The target is the sulfur carrier protein ThiS from Geomicrobium.

Target sequence: MNIIINQKNHNIPDSVSSIQELRRHFNLLTTNVMIEHNGVALTADQQGHIQLESGDKIEIVRFVGGG

Starting nanobody, numbered sequentially along the chain: QVQLVESGGGPVEAGGSLRLSCAASGRTVSNYAMAWFRQAPGKEREFLSVLLRGGSSFSIADSVKGRFTMSRDPAKITVYLQMNGLKPEDTAVYYCAASDRTTTVIEIGVGSFDDWGQGTQVTVSS

This is the structural model for those sequences.
């Protein structure tokens, strides 16, 4: 399926069907990321329940803090 | 590239409130991740809050958690920073910044933003 991450198209396997699986696909399971799905900020619990559909718009950010 | 202009700064007494505005040059801000930073004298620029392209905001600065709220107007050409319960340590120049980056993960830091306003001074008296 094709989804949009940070305004860029990504073609991902149809087996990657949740936000949690999407994080696994991009090796983000151990990274503290903030995720917005179609305009909605996700809690950690929601990441396991939200199902992906073609054309979904995802924003993924992390803070690179510490100065 | 987008030109950003901050406004709404000024003197305020401790415990007071201010709302800062950041106007883009007639362009909608929905194409950008928009952020507020501040820089106190002698300190590095500090990230405060980011507004993502879908309208959600995140704040990770512990010193302002629960006091500052970022939003945007319905026309999506202006973003705001609502600042409540102001303290003397909030005295700084406040900057608006924009990023149109499309990497799979956007790292939120000073180096991730290419467009900056000139800043607006906030001075909190005790």
């Amino acid at each position: 399926m094709n989804i949009i991450i940070n305004q860029k198209n990504h073609n991902i396997p149809d087996s990657v069907s949740s936000i949690q699986e999407l994080r696994r696909h991009f090796n983000l399971l151990t990274t503290n990321v903030m995720i917005e799905h179609n305009g909605v900020a996700l809690t950690a619990d929601q990441q396991g329940h939200i199902q992906l559909e073609s054309g979904d718009k995802i924003e993924i950010v992390r803070f690179v803090g510490g100065g | 590239q987008v030109q950003l202009v901050e406004s709404g700064g000024g003197p305020v007494e401790a415990g007071g409130s201010l709302r800062l505005s950041c106007a883009a040059s007639g362009r909608t801000v929905s194409n950008y991740a928009m952020a507020w930073f501040r820089q106190a004298p002698g300190k590095e620029r500090e990230f405060l809050s980011v507004l993502l392209r879908g309208g959600s905001s995140f704040s990770i600065a512990d010193s302002v958690k629960g006091r500052f709220t970022m939003s945007r107007d319905p026309a999506k050409i202006t973003v705001y920073l609502q600042m409540n319960g102001l303290k003397p340590e909030d005295t700084a120049v406040y900057y608006c910044a924009a990023s149109d980056r499309t990497t799979t993960v956007i790292e939120i830091g000073v180096g991730s933003f290419d467009d900056w306003g000139q800043g607006t001074q906030v001075t909190v008296s005790s």

All structures and changes in binding described here are predictions, not measurements.

## Trial 1: Four CDR3 positions

Introducing valine in place of the binder's Thr102, proline in place of Ile106 and Gly111, and leucine in place of Ile108 is predicted to lower binding. In the parent sequence, here the starting nanobody, Ile106 pairs backbone to backbone with target Ile60 and Arg62. The variant has no reliable pose. Proline lacks the amide hydrogen such pairing needs, making position 106 a plausible culprit.

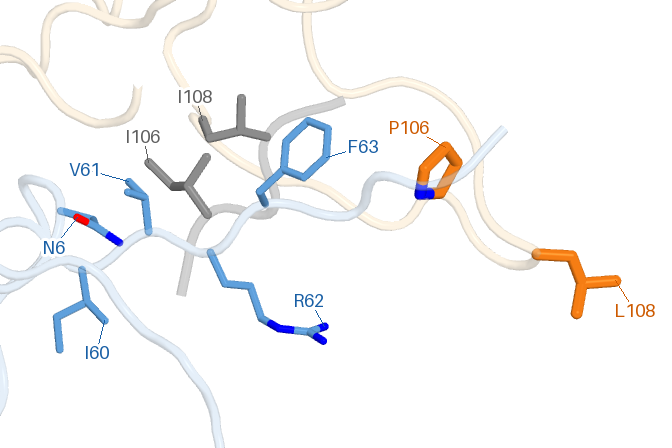
Leucine in place of Ile108 and proline in place of Ile106 (old side chains gray, new orange), with target Asn6, Ile60, Arg62 and Phe63 (blue). Each close-up shows one of several predicted models, with close polar atoms joined by dashes; only those that persist from model to model count as bonds in the text.

## Trial 2: Ser56 and CDR3

Computed against the parent sequence, phenylalanine in place of Ser56, arginine in place of Thr102, isoleucine in place of Thr104 and lysine in place of Glu107 are together negative for binding. Ser56 hydrogen-bonds to target Glu36, Gly39 and Ala41, while Glu107 forms a salt bridge with target Arg62. No convincing complex emerges, perhaps because the serine hydroxyl is gone and lysine faces a like charge.

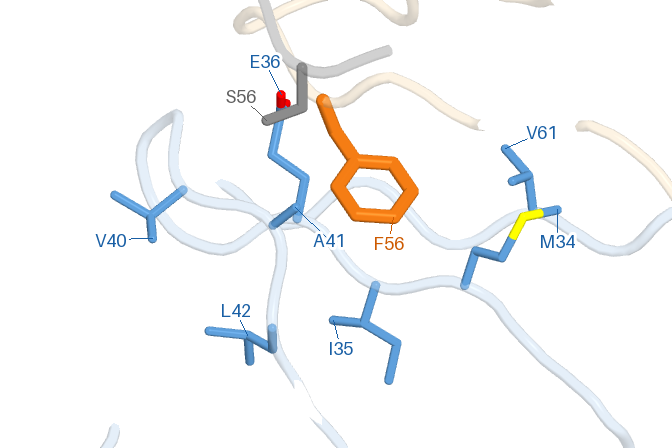
Phenylalanine in place of Ser56, with target Met34, Glu36 and Ala41.

## Trial 3: CDR1 and CDR2

The expectation is that aspartate in place of Asn31, serine in place of Gly55 and histidine in place of Phe58 weaken binding. Gly55 makes a backbone hydrogen bond to target Glu36, and Phe58 rests on target Met34 and Ala41. The new contacts are uncertain, but polar histidine may suit that nonpolar patch poorly.

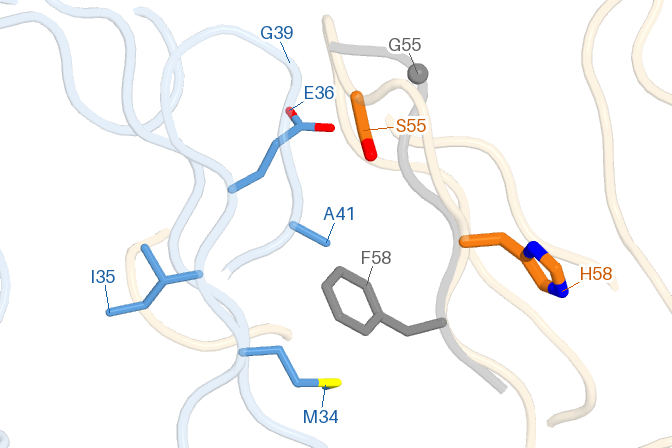
Histidine in place of Phe58 and serine in place of Gly55, with target Met34, Glu36 and Ala41.

## Trial 4: Alanine at 58

As modelled, alanine in place of Phe58 renders the binder less sticky toward the target. The variant cannot be placed reliably, and this lone substitution isolates the ring's contribution. A methyl group probably cannot cover target Met34 and Ala41.

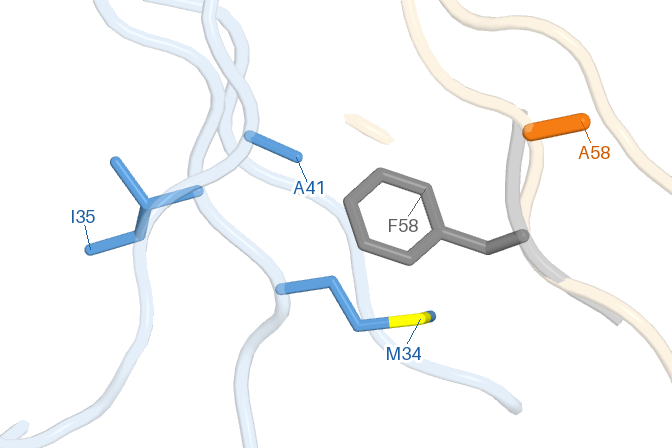
Alanine in place of Phe58, with target Met34, Ile35 and Ala41.

## Trial 5: Valine at 58

Per the model, binding with valine in place of Phe58 moves downward from the parent sequence. Again no dependable pose forms. Hydrophobicity alone seems insufficient at target Met34 and Ala41, which may require the reach and flat face of the phenyl ring.

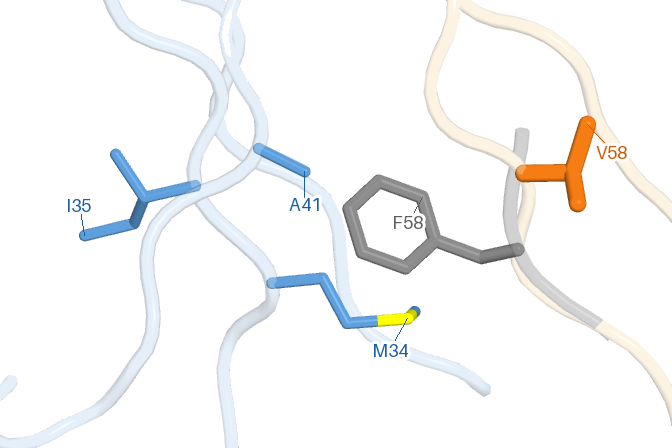
Valine in place of Phe58, with target Met34, Ile35 and Ala41.

## Trial 6: CDR2 and CDR3

Introducing asparagine in place of Arg53, histidine in place of Gly54, leucine in place of Thr102 and glutamate in place of Val105 lowers predicted binding. Arg53 pairs with the charge of target Glu59, and Val105 nestles among target Leu28, Ile60, Val61 and Arg62. The variant's pose is unresolved. Losing a salt bridge and pushing a carboxylate into largely nonpolar surroundings could both contribute.

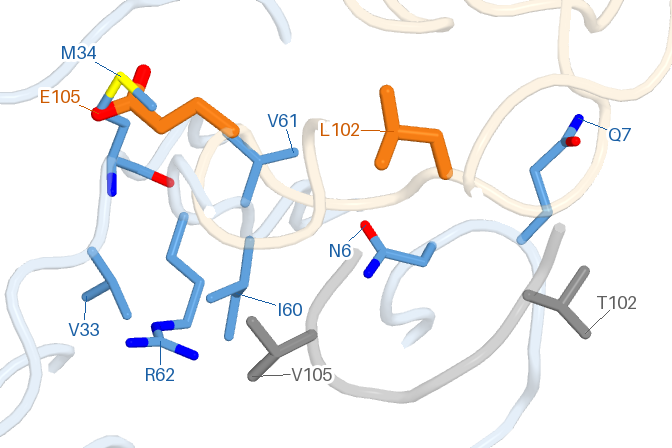
Glutamate in place of Val105 and leucine in place of Thr102, with target Gln7, Ile60, Val61 and Arg62.

## Trial 7: Positions 54, 101 and 108

For threonine in place of Gly54, lysine in place of Arg101 and methionine in place of Ile108, the computed effect on binding is negative. The Gly54 backbone bonds to target Glu36, Arg101 only grazes target Asn6, and Ile108 lies along target Val61 to Phe63. Branched threonine may strain the glycine-rich loop, although without a trustworthy pose the cause stays open.

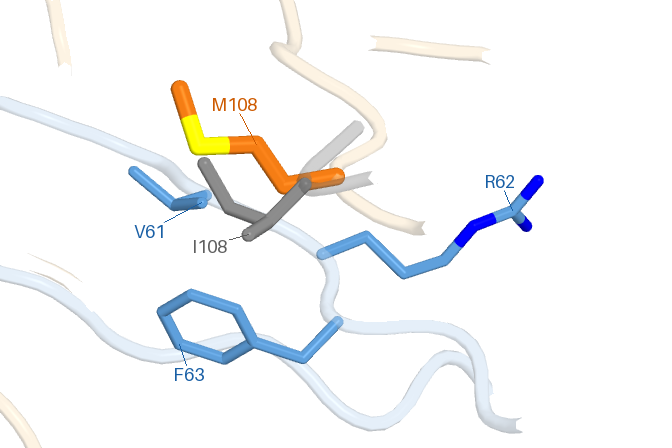
Methionine in place of Ile108, with target Val61, Arg62 and Phe63.

## Trial 8: Proline at 56

The prediction is that proline in place of Ser56 weakens binding. Serine engages target Glu36 through both backbone and side chain, and also bonds to the target backbone at Gly39 and Ala41. Proline offers neither an amide hydrogen nor a hydroxyl, which probably explains why no clear complex forms.

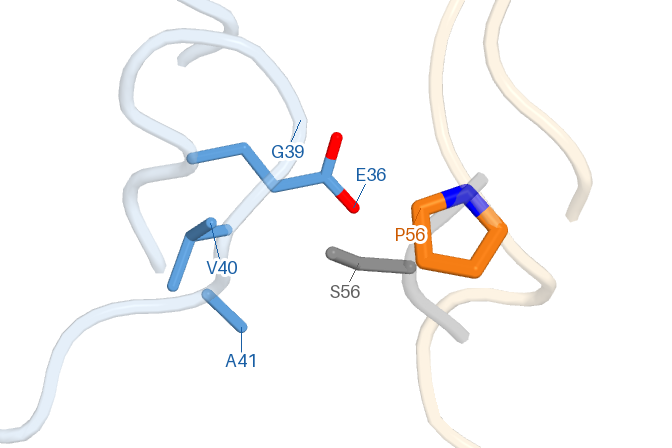
Proline in place of Ser56, with target Glu36, Gly39, Val40 and Ala41.

## Trial 9: CDR2 and Thr103

Proline in place of Arg53, phenylalanine in place of Gly55, glutamate in place of Ser56 and asparagine in place of Thr103 make the modelled binder less sticky. Its placement is uncertain. The original CDR2 faces two target acids, Glu36 and Glu59, so removing a positive charge while adding a negative one plausibly brings repulsion.

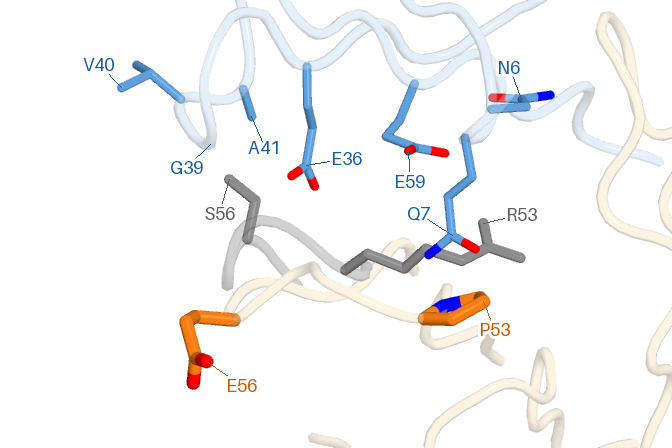
Proline in place of Arg53 and glutamate in place of Ser56, with target Gln7, Glu36 and Glu59.

## Trial 10: Along CDR3

With aspartate in place of Thr103, isoleucine in place of Thr104, valine in place of Ile106 and leucine in place of Ile108, predicted binding moves upward. Their backbone hydrogen bonds to target Asn6, Ile60, Arg62 and Val64 all persist. Ile104 keeps the contact with target Phe26 and adds His10, while neighbouring Val105 gains target Val33. Leu108 stops packing against target Arg62 but still covers Val61 and Phe63.

Fuller packing around an intact backbone pairing may explain the gain, though no single substitution can be credited. All four enter the parent sequence.

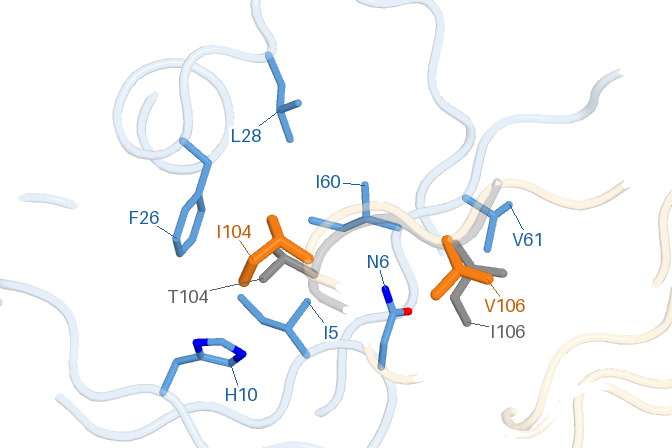
Isoleucine in place of Thr104 and valine in place of Ile106, with target Asn6, His10, Phe26 and Ile60.

## Trial 11: Positions 31, 104 and 107

Computed against the new parent sequence, aspartate in place of both Asn31 and Glu107, with valine in place of Ile104, is roughly flat for binding. Asp107 preserves the salt bridge to target Arg62 and touches Val64, while position 31 still only brushes target Gln7. Val104 keeps target Phe26 but loses His10. Elsewhere, Val105 loses target Val33 and Ser56 gains packing against target Ala41. These small changes may cancel, and the parent sequence stays.

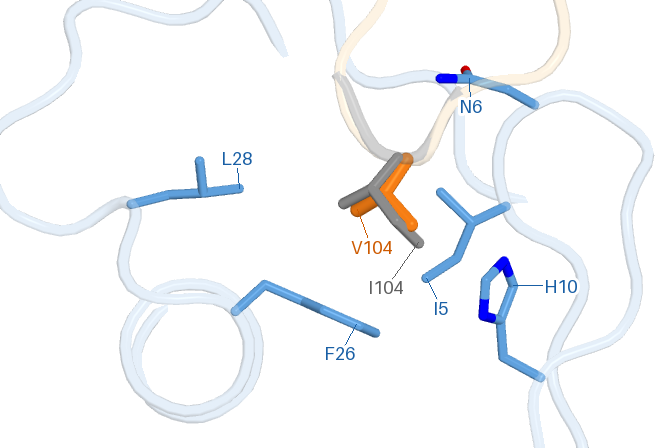
Valine in place of Ile104, with target Asn6, His10 and Phe26.

## Trial 12: Positions 56, 104 and 108

Lysine in place of Ser56, valine in place of Ile104 and glutamate in place of Leu108 are expected to weaken binding greatly. No credible pose remains. Since Val104 is tolerated in the previous trial, suspicion falls on the new charges. Lysine is probably too long to copy serine's hydrogen bonds, even beside acidic target Glu36, and glutamate is a poor partner for target Val61 and Phe63.

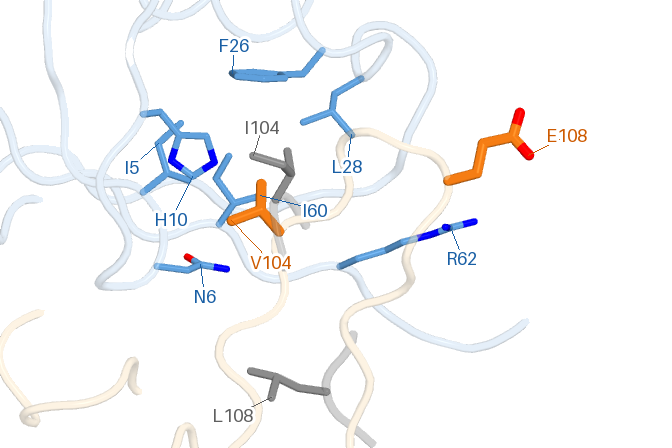
Valine in place of Ile104 and glutamate in place of Leu108, with target His10, Phe26 and Arg62.

## Trial 13: Two glycines and Val106

In the prediction, arginine in place of Gly55, alanine in place of Val106 and phenylalanine in place of Gly109 render the binder far less sticky. The glycines only skim target Glu36 and Val64, respectively, but may allow loop shapes that bulky residues resist. Alanine also offers target Asn6 less surface than valine does. With no settled pose, both explanations are tentative.

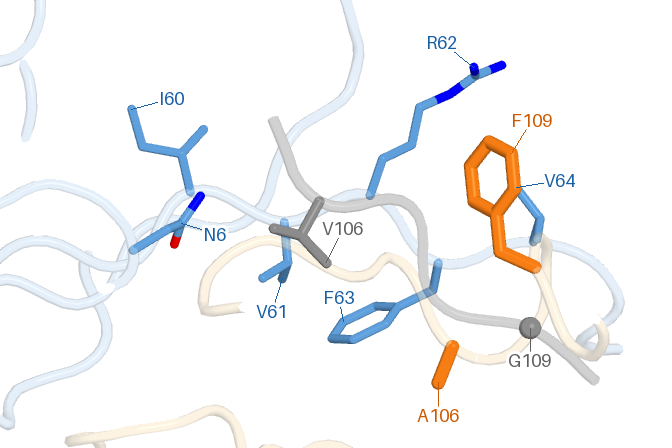
Alanine in place of Val106 and phenylalanine in place of Gly109, with target Asn6, Ile60, Arg62 and Val64.

## Trial 14: Arg53 and CDR3

Per the model, tyrosine in place of Arg53, methionine in place of Ile104, isoleucine in place of Val106 and tryptophan in place of Glu107 move binding sharply downward. The new contacts cannot be assigned. Ile106 fits in the starting nanobody, so a likelier cause is the removal of both salt bridges, from Arg53 to target Glu59 and from Glu107 to target Arg62.

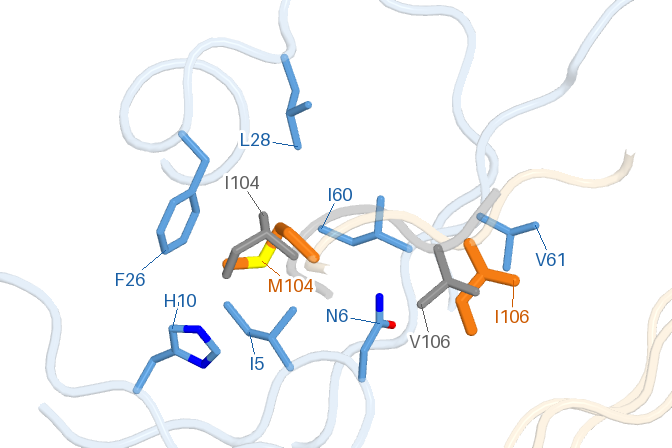
Methionine in place of Ile104 and isoleucine in place of Val106, with target Asn6, His10, Phe26 and Ile60.

## Trial 15: Positions 53 to 55

Introducing threonine in place of Arg53 and histidine in place of both Gly54 and Gly55 is predicted to lower binding steeply. Threonine cannot form arginine's salt bridge with target Glu59, and two rings may crowd the loop where the Gly54 backbone bonds to target Glu36. No well-defined complex is available to separate these effects.

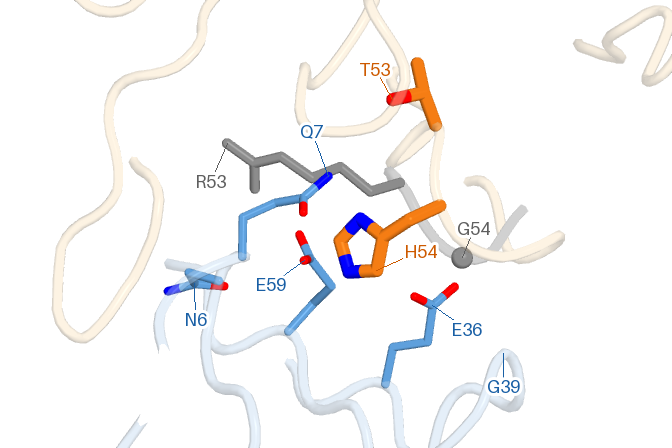
Histidine in place of Gly54 and threonine in place of Arg53, with target Gln7, Glu36 and Glu59.

## Trial 16: Histidine at 33

Computed against the parent sequence, histidine in place of Ala33 is positive for binding. Alanine at this CDR1 position makes no lasting contact, whereas histidine just reaches target Glu59 and Val61. Elsewhere, Thr102 gains target Lys8 and Ile104 gains target Ile5, while Leu52 leaves target Glu36 and Glu59, and Gly54 loses its bond to target Glu36. The direct contact is so light that the benefit may come partly from this reseating. His33 joins the parent sequence.

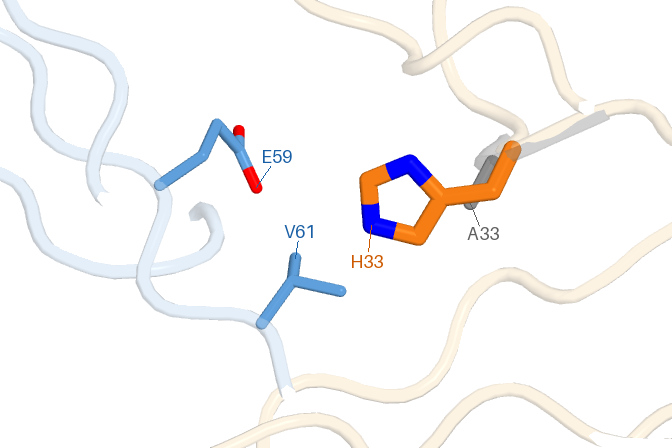
Histidine in place of Ala33, with target Glu59 and Val61.

## Trial 17: Positions 58, 103 and 107

The expectation is that asparagine in place of Phe58, methionine in place of Asp103 and glutamine in place of Glu107 weaken binding severely. Phe58 now spans target Met34, Ala41 and Phe63, a surface that small, polar asparagine is unlikely to cover. Neutral glutamine also forfeits the salt bridge to target Arg62. Either could explain the lack of a reliable pose, whereas Asp103 meets target Asn6 through its backbone.

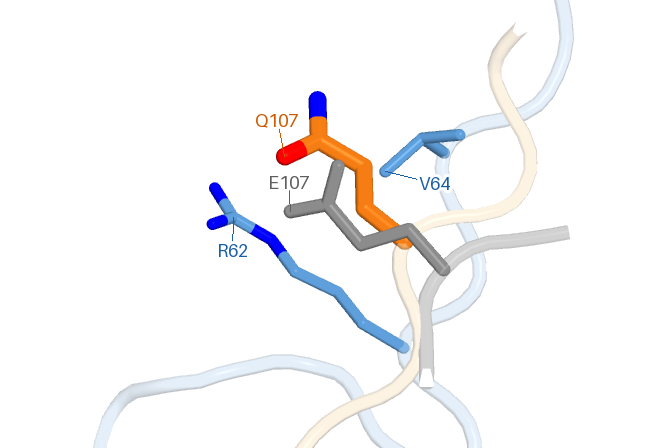
Glutamine in place of Glu107, with target Arg62 and Val64.

## Trial 18: Positions 99 to 101

As modelled, threonine in place of Ser99, asparagine in place of Asp100 and lysine in place of Arg101 render the binder stickier toward the target. Before and after, CDR3 positions 99 and 100 make no steady contact, and 101 only grazes target Asn6. The contacts do not explain the gain. All three substitutions are kept.

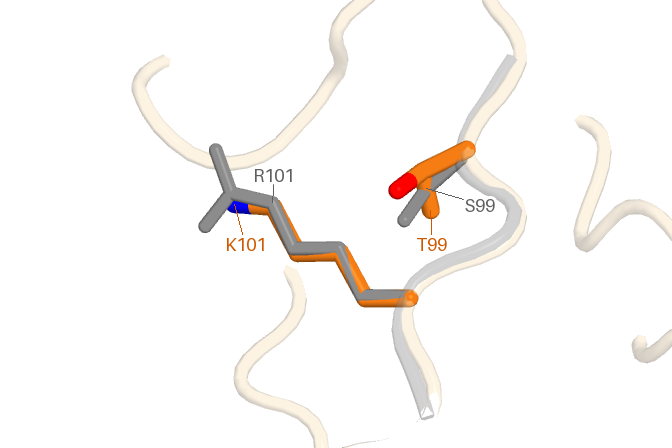
Lysine in place of Arg101 and threonine in place of Ser99, with no target residue near enough to draw.

## What the target favors

The best design combines the substitutions of trials 10, 16 and 18. It is predicted to bind far better than the starting nanobody, with moderate confidence in its interface.

Final sequence: QVQLVESGGGPVEAGGSLRLSCAASGRTVSNYHMAWFRQAPGKEREFLSVLLRGGSSFSIADSVKGRFTMSRDPAKITVYLQMNGLKPEDTAVYYCAATNKTDIVVELGVGSFDDWGQGTQVTVSS

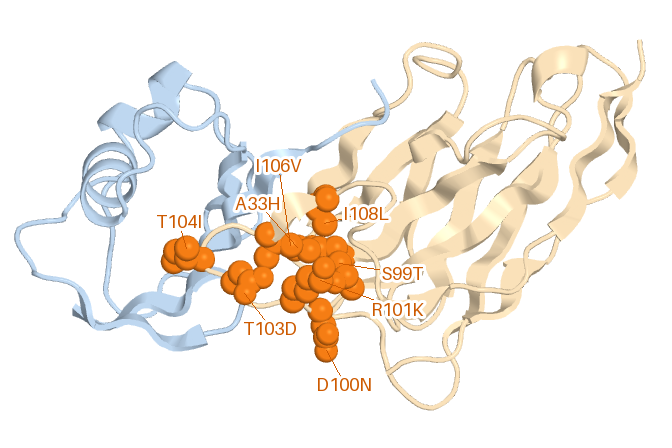
The final complex, with the target pale blue, the binder pale orange and side chains that differ from the start as orange spheres.

The predictions favor a CDR3 whose backbone bonds to target Asn6 through positions 103 and 104, and to target Ile60, Arg62 and Val64 through 106 and 108. Aliphatic side chains suit this stretch: Ile104 against target Ile5 and Phe26, Val105 against target Leu28, Val33 and Ile60, and Leu108 against target Val61 and Phe63. They also favor two salt bridges, from Arg53 to target Glu59 and from an acidic residue at 107 to target Arg62.

In CDR2, the preferred residues include a small hydrogen-bonding serine at 56, facing target Glu36, and phenylalanine at 58, covering target Met34, Ala41 and Phe63. In CDR1, histidine is preferred to alanine at 33 and hydrogen-bonds to target Glu59 in the final model.

The clearest things to avoid are proline at 56 and small side chains at 58. Combined substitutions also argue, less directly, against enlarging the binder's Gly54 or Gly55, putting proline at 106, placing a negative charge at 105 or 108, and giving up either salt bridge.